# Mutating an antibody Fv against a MafI family immunity protein

The target is a MafI family immunity protein: MREALETGLDEQLSCLLRVGADIQAVRDVLVAYRDKGFCAEAVYKHLASLRPGASEELEDRILEAMDIASGFCSAGSRVWDVVQ

The starting Fv, with its heavy chain (HC) and light chain (LC) each numbered sequentially: VH: EVQLLESGGGLVQPGGSLRLSCAASGFTFSNYNMSWVRQAPGKGLEWVSSIKYDGSEIYYADSVKGRFTISRDNSKNTLYLQMNSLRAEDTAVYYCARGYPNSPDPLGPLLVWGQGTTVTVSS VL: QAVLTQPASLSASPGASASLTCTLRSGLRVRSYYIYWYQQKPGSPPQYLLRYFSDRVKQQGSGVPSRFSGSKDASANAGILLISGLQSEDEADYYCMIVHDDANVFGGGTKLTVL

Predicted structure:
């Protein structure tokens, strides 16, 4: 049972992940979470909550999004600023 | 320049105590999960302990639970390992290692390593 | 039974490829784990090389040459570090690591000799 962060964005995120949308589209939803004031850790944990029961393909997309949320990605892909 | 400098190693008798420090510089220490990893002479790597960037989550290897305490002081940019009830098998080089910034999971990648400090536990 | 098993040593010729295996204990499935790889040269601390989960989910360490890559062999229940175009400076100890049961768990390491 997943706790909602923001119903509209949560539904949009889930839909994009299930349909295999381009990672840029997923990233745009992460930007929307940030712009609404959600912190990286909250979005990361929300994404992690989607993993149980996911197919291998869906899990990979969830993990890619989690890497963007945590900043374990290229500098150009980061959504939350990670200062050195 | 990112730097991790371990100190506090030395020779100690079995049953004794030591406190290791890892001084961090060149980055925002309070954004990073931190770990201790040790390596006995001629042996492989053994993870010892990890602590979340805010100190809220702590994990220990079974071999050190109840004897070692990891802590951090974010105002001093320093990671600590208090080692009590030391045994001969604790003899090793102790490395501090830095995780990935803002990671909510204190376990996982160990991206930057210090040079290590040597602990010898011998009668 | 060790959580991760690596061969103690491996030799390969300059210019060839080396395939270093990291086998998970029976009952663990390699598909479920990030496999982290580290290189350690004599007298030096370890250095992070890369992380591999799947072809879609993998990350190279900063400054690590592309001739280092990760993969998995599901039939062998193993993570794989491939080093192509071997150079003399690749001679080192190599460790794999996973997160298992609230611990970082290292393999025993493989000494790679380039001769």
């Amino acid at each position: 049972m997943r706790e909602a962060l923001e119903t509209g964005l949560d539904e949009q995120l889930s839909c994009l992940l299930r349909v295999g949308a381009d990672i840029q589209a997923v990233r745009d939803v992460l930007v929307a979470y940030r712009d609404k004031g959600f912190c990286a850790e909250a979005v990361y944990k929300h994404l992690a909550s989607l993993r149980p029961g996911a197919s291998e393909e869906l899990e990979d997309r969830i993990l890619e999004a989690m890497d963007i949320a945590s900043g374990f990605c290229s500098a150009g892909s980061r959504v939350w600023d990670v200062v050195q | 320049e990112v730097q991790l400098l371990e100190s506090g190693g030395g020779l100690v008798q079995p049953g004794g105590s030591l406190r290791l420090s890892c001084a961090a510089s060149g980055f925002t220490f309070s954004n990073y999960n931190m770990s201790w990893v040790r390596q006995a002479p001629g042996k492989g790597l053994e993870w010892v302990s990890s602590i979340k960037y805010d100190g809220s989550e702590i994990y220990y290897a079974d071999s050190v639970k109840g004897r070692f305490t990891i802590s951090r002081d974010n105002s001093k940019n320093t990671l600590y390992l208090q080692m009590n009830s030391l045994r001969a098998e604790d003899t090793a080089v102790y490395y501090c290692a830095r995780g990935y910034p803002n990671s909510p999971d204190p376990l996982g990648p160990l991206l930057v390593w210090g040079q290590g400090t040597t602990v010898t536990v011998s009668s | 039974q060790a959580v991760l098993t690596q061969p103690a040593s491996l030799s390969a010729s300059p210019g060839a490829s080396a395939s270093l295996t990291c086998t998970l204990r029976s009952g663990l499935r390699v598909r479920s784990y990030y496999i982290y790889w580290y290189q350690q040269k004599p007298g030096s601390p370890p250095q992070y090389l890369l992380r591999y989960f799947s072809d879609r989910v993998k990350q190279q360490g900063s400054g690590v040459p592309s001739r280092f890559s990760g993969s998995k062999d599901a039939s062998a229940n193993a993570g794989i570090l491939l080093i192509s175009g071997l150079q003399s400076e690749d001679e080192a100890d190599y460790y794999c690591m996973i997160v298992h049961d609230d611990a970082n768990v290292f393999g025993g390491g493989t000494k790679l000799t380039v001769l």

All structures and changes in binding described here are computed predictions, not laboratory measurements.

Trial 1. If HC F27Y and HC R98Y are applied to the starting design, predicted binding stays about flat. HC F27, in CDR-H1, only grazes target Q84, and the tyrosine makes no lasting contact. HC position 98, in CDR-H3, does not engage the target as either arginine or tyrosine. The starting design remains the parent, the best design so far and the base for the next trial.

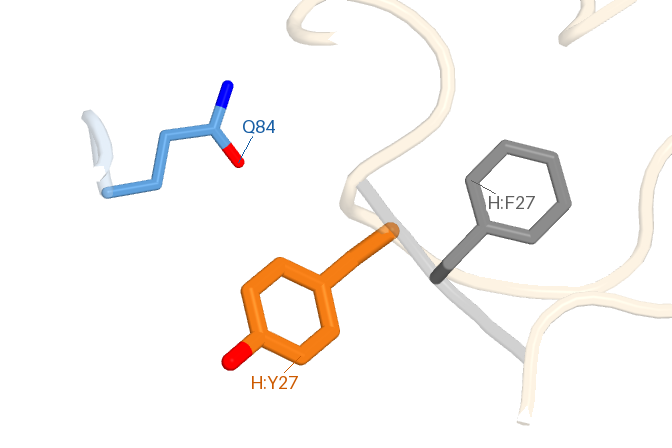
HC F27Y near target Q84, with the old binder laid onto the new pose, the old side chain in gray, the new one in orange and the target in blue. Throughout, dashed lines are the polar contacts of just the one model drawn; the text counts only contacts that most of the models share.

Trial 2. The LC H100Y variant looks, in the prediction, like neither a better nor a worse binder than the parent. Neither ring at this CDR-L3 position makes steady contact with the target. Elsewhere, the hydrogen bond from HC Y100 to target R78 disappears at no evident cost. The mutation is not kept.

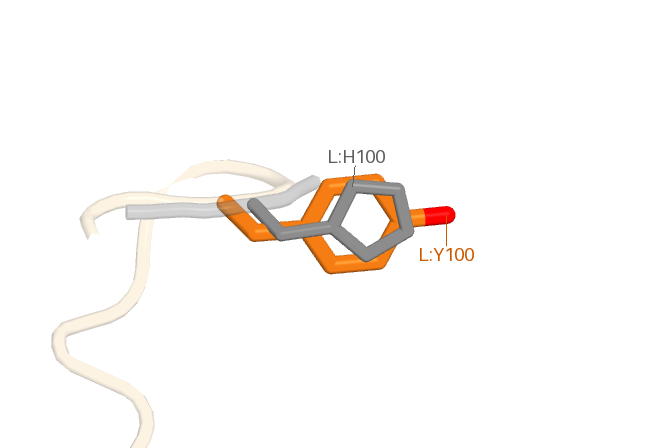
LC H100Y, with no target residue close enough to draw.

Trial 3. With HC P109I present, the binder's hold on the target is predicted to tighten. This CDR-H3 residue rests against target F72 both before and after, but branched isoleucine may fit the ring better, and removing proline may let the loop adjust. HC E57 also gains a salt bridge to target K45, and LC F53 comes against target E59. This variant becomes the parent.

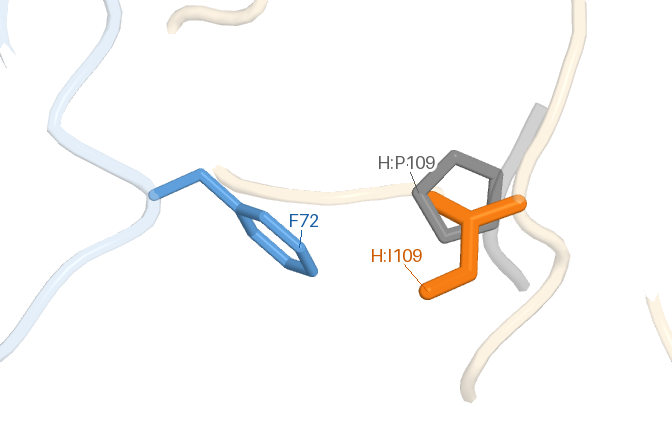
HC P109I beside target F72.

Trial 4. HC D105N is a loss for predicted binding. The CDR-H3 aspartate lies against target Y44, whereas asparagine makes no stable contact. The two are nearly the same size, so the carboxylate's charge or hydrogen bonding probably helps to seat this part of the loop. The aspartate stays.

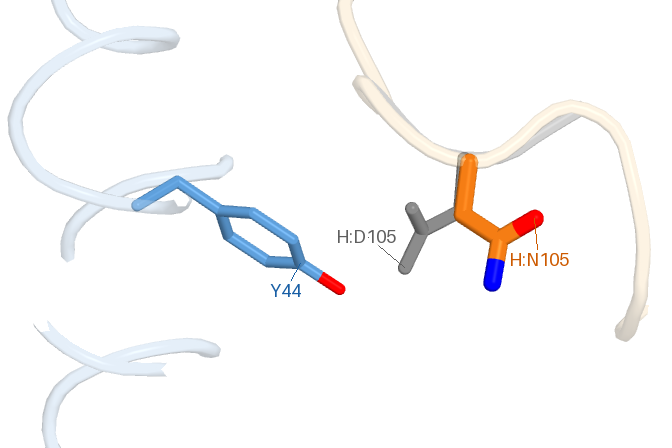
HC D105N beside target Y44.

Trial 5. In the LC R51K variant, the modelled hold on the target is much weaker. The contacts do not explain a loss this large: lysine keeps the framework arginine's salt bridge to target D67 and its packing against target F72. LC F53 leaves target E59, but LC Y34, R56 and V57 gain packing with target L63, R61 and E64, respectively. Perhaps arginine's flat guanidinium suits a carboxylate and an aromatic ring together in a way that lysine cannot. The parent is unchanged.

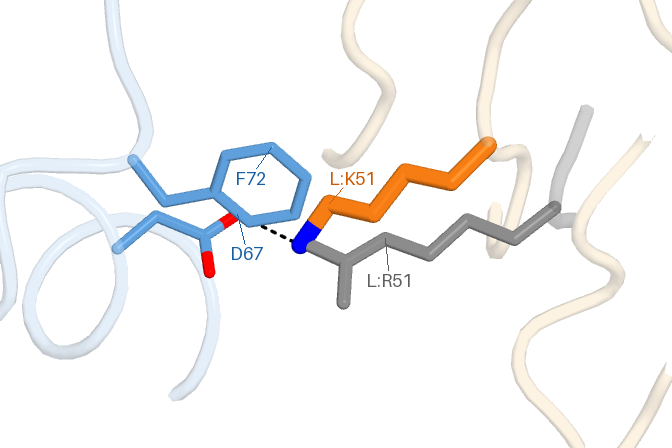
LC R51K with target D67 and F72.

Trial 6. Following HC Y53N, the Fv is expected to bind about as tightly as the parent. The CDR-H2 tyrosine donates a hydrogen bond to target E41, which the shorter asparagine loses. Meanwhile, LC Q59 gains one to target D67, so either the lost bond is worth little or the new one compensates. The tyrosine is retained.

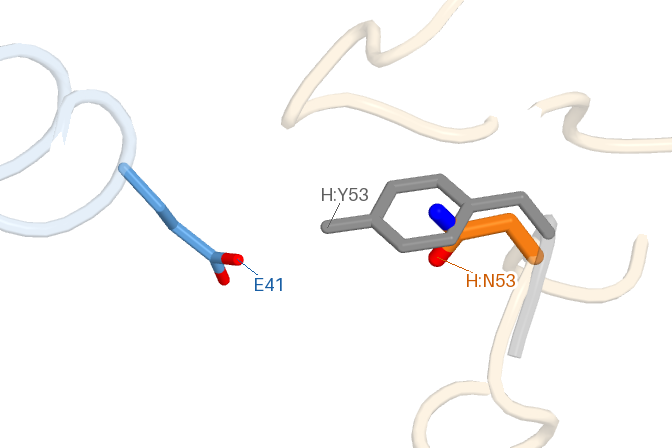
HC Y53N beside target E41.

Trial 7. If HC E57D is introduced, predicted binding goes down. The CDR-H2 glutamate forms a salt bridge with target K45, although it also sits near the like charge of target E41. Aspartate, a methylene shorter, engages neither. Lost reach is the likely cause, and new packing between LC Y34 and target L63 does not make up for it. The mutation is dropped.

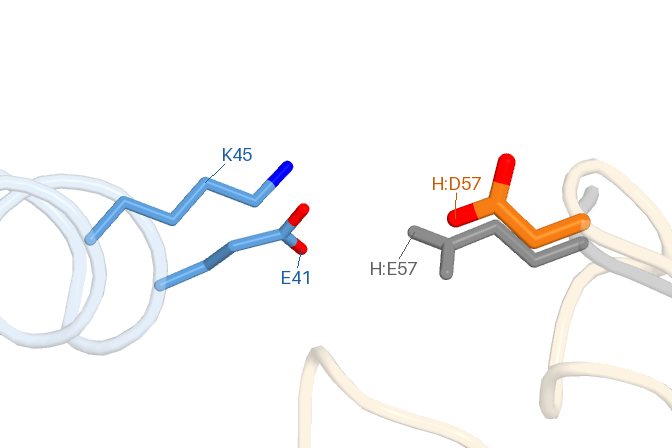
HC E57D with target E41 and K45.

Trial 8. The LC H100Y variant, now built on the parent carrying HC P109I, again looks no better and no worse in predicted binding. As before, neither histidine nor tyrosine settles against the target, which suggests that this position lies outside the interface. The histidine stays.

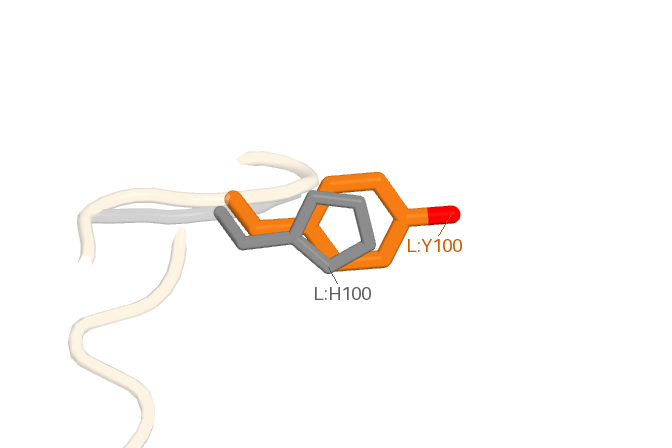
LC H100Y, with no target residue near enough to show.

Trial 9. With HC P104Y and LC V57F both present, the binder's hold is predicted to loosen sharply. In the parent, HC P104 in CDR-H3 fits against target E41 and Y44, and LC V57 in CDR-L2 against target D60 and L63. The variant cannot be placed reliably on the target, so its contacts are unknown. Aromatic rings may crowd sites that suit compact residues, but the loss cannot be assigned to either mutation. Both are discarded.

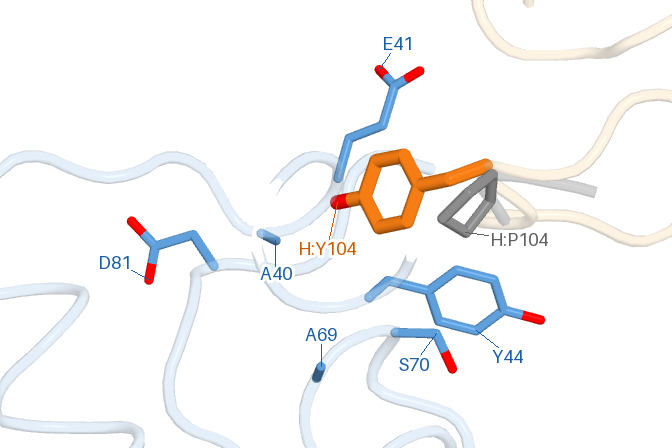
HC P104Y with target A40, E41, Y44, A69, S70 and D81.

Trial 10. HC Y100F together with HC D105N is a large loss for predicted binding. HC Y100, in CDR-H3, lies against target G71 and F72 and hydrogen bonds to the G71 backbone and to target R78. Phenylalanine keeps the packing but loses those bonds, and HC N105 again lets go of target Y44, while LC Q59 gains a hydrogen bond to target D67. The drop exceeds that from HC D105N alone, suggesting that removing the hydroxyl adds a cost in this particular combination. Neither mutation is carried forward.

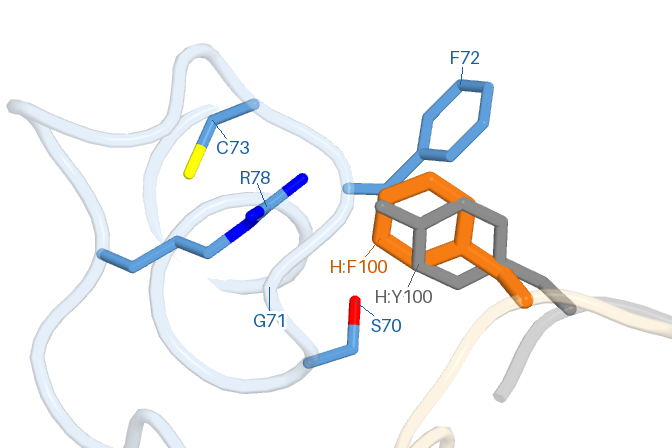
HC Y100F with target S70, G71, F72, C73 and R78.

Trial 11. In the HC S103F variant, the computed hold on the target is stronger. The CDR-H3 serine has no consistent contact, whereas phenylalanine reaches target Y44, S70 and F72. The ring probably fills unused space by the target's aromatic side chains, burying nonpolar surface. Elsewhere, HC Y32 comes against target Q84, HC Y100 meets target V82, and LC Q59 hydrogen bonds to target D67. This is the new parent.

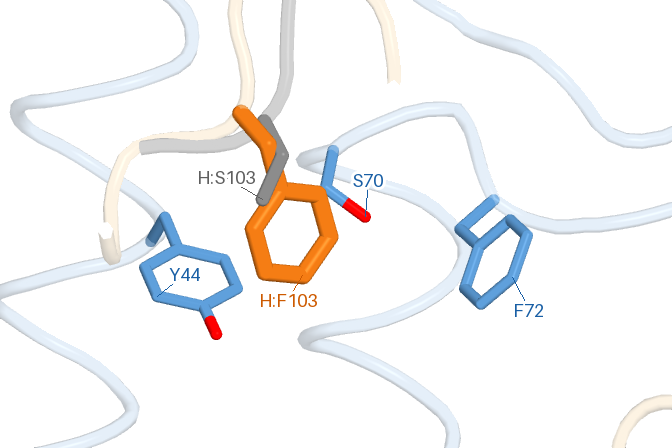
HC S103F with target Y44, S70 and F72.

Trial 12. Following HC Y32H and HC Y100F, the Fv is expected to bind more tightly. Histidine in CDR-H1 lies against target Q84, as the tyrosine does. HC F100 keeps the packing with target G71, F72 and V82 while giving up the hydrogen bonds to target G71 and R78. These contacts do not explain the gain, and neither mutation can take the credit alone. The hydroxyl does appear dispensable here, where, unlike in trial 10, HC H32, F103 and D105 are present. Both mutations pass into the parent.

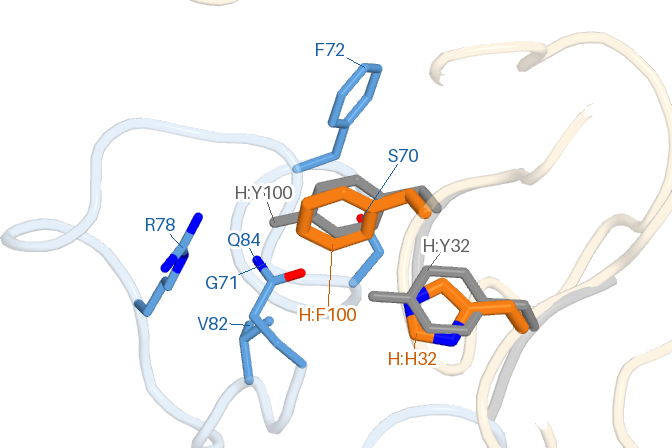
HC Y100F and HC Y32H with target S70, G71, F72, R78, V82 and Q84.

Trial 13. If HC F27V and LC Y34F are applied, predicted binding stays roughly level. The valine settles against target Q84, which HC F27 only brushes, and LC position 34 in CDR-L1 contacts target L63 with either ring. The added contact at the target's C-terminal end brings no clear benefit to the pair, and the parent stands.

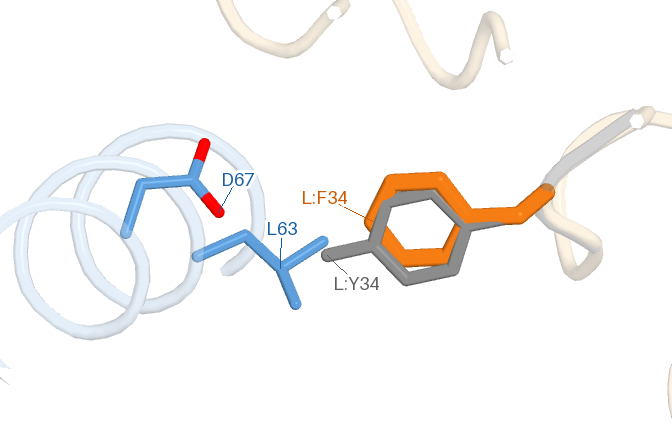
LC Y34F with target L63 and D67.

Trial 14. The variant with LC Y34F alone looks much like the parent in modelled binding. Packing against target L63 survives removal of the hydroxyl, so the ring seems to supply that contact. This also suggests that HC F27V has little effect in the previous trial. The parent keeps its tyrosine.

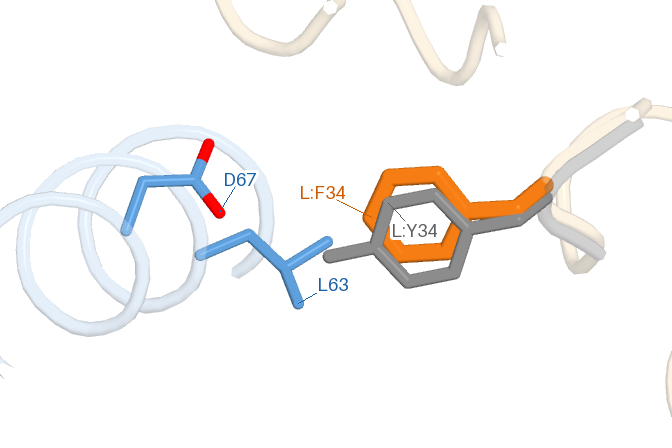
LC Y34F beside target L63 and D67.

Trial 15. Provided HC F100E is present, the predicted hold loosens greatly. Glutamate still touches target F72 but loses the ring's contacts with target G71 and V82. The disruption spreads: HC H32 leaves target Q84, HC F103 leaves target Y44, and HC L111 leaves target F72. A charged, flexible side chain probably suits this largely nonpolar site poorly, and no salt bridge forms with nearby target R78. The phenylalanine stays.

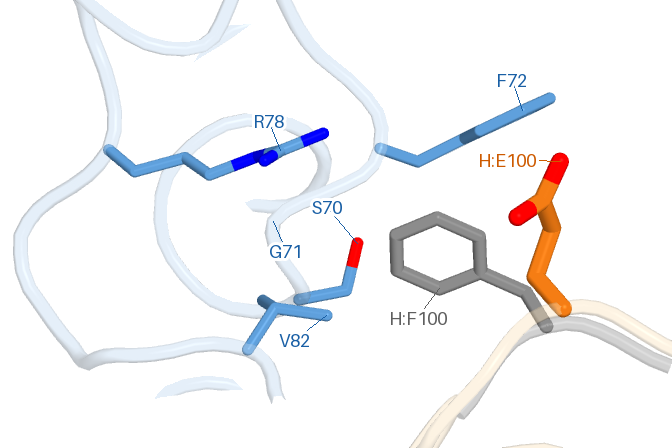
HC F100E with target S70, G71, F72, R78 and V82.

The best design is the one from trial 12, which is predicted to bind far better than the start and has a confidently modelled interface. It carries HC Y32H, Y100F, S103F and P109I with an unchanged LC: VH: EVQLLESGGGLVQPGGSLRLSCAASGFTFSNHNMSWVRQAPGKGLEWVSSIKYDGSEIYYADSVKGRFTISRDNSKNTLYLQMNSLRAEDTAVYYCARGFPNFPDPLGILLVWGQGTTVTVSS VL: QAVLTQPASLSASPGASASLTCTLRSGLRVRSYYIYWYQQKPGSPPQYLLRYFSDRVKQQGSGVPSRFSGSKDASANAGILLISGLQSEDEADYYCMIVHDDANVFGGGTKLTVL

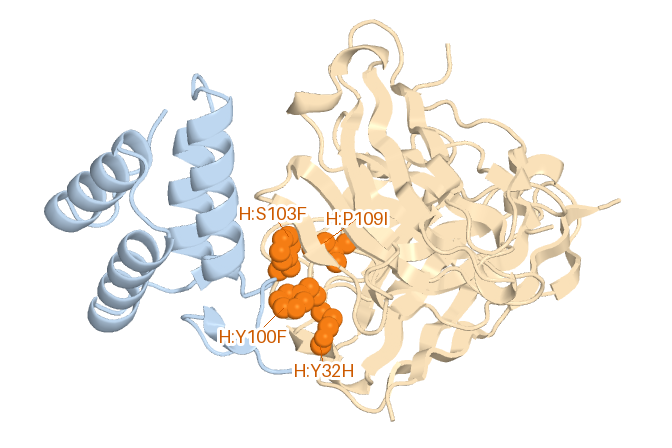
The final complex, with the target in pale blue, the binder in pale orange and the side chains that differ from the start as orange spheres.

The predictions favor a binder that surrounds target F72 and its neighbors with nonpolar side chains from CDR-H3. That means an aromatic ring at HC 100, phenylalanine at HC 103 reaching across to target Y44, and isoleucine at HC 109, with HC L111 alongside. Histidine at HC 32, against target Q84, is supported only in combination with HC F100.

Around this core, the exact charged side chain matters. The predictions prefer arginine at LC 51 for target D67 and F72, and aspartate at HC 105 for target Y44. They also prefer glutamate at HC 57, although its salt bridge to target K45 is not a steady feature of the final complex. LC R31 and S54 meet the target's acidic patch at E56 and D60, and HC K52 pairs with target E41, but these positions are untested. HC 27, HC 53, LC 34 and LC 100 tolerate the substitutions tried without a predicted gain.

The changes to avoid are glutamate at HC 100, the seemingly conservative LC R51K, HC D105N and HC E57D, and bulky rings placed together at HC 104 and LC 57, where the predictions favor the compact proline and valine.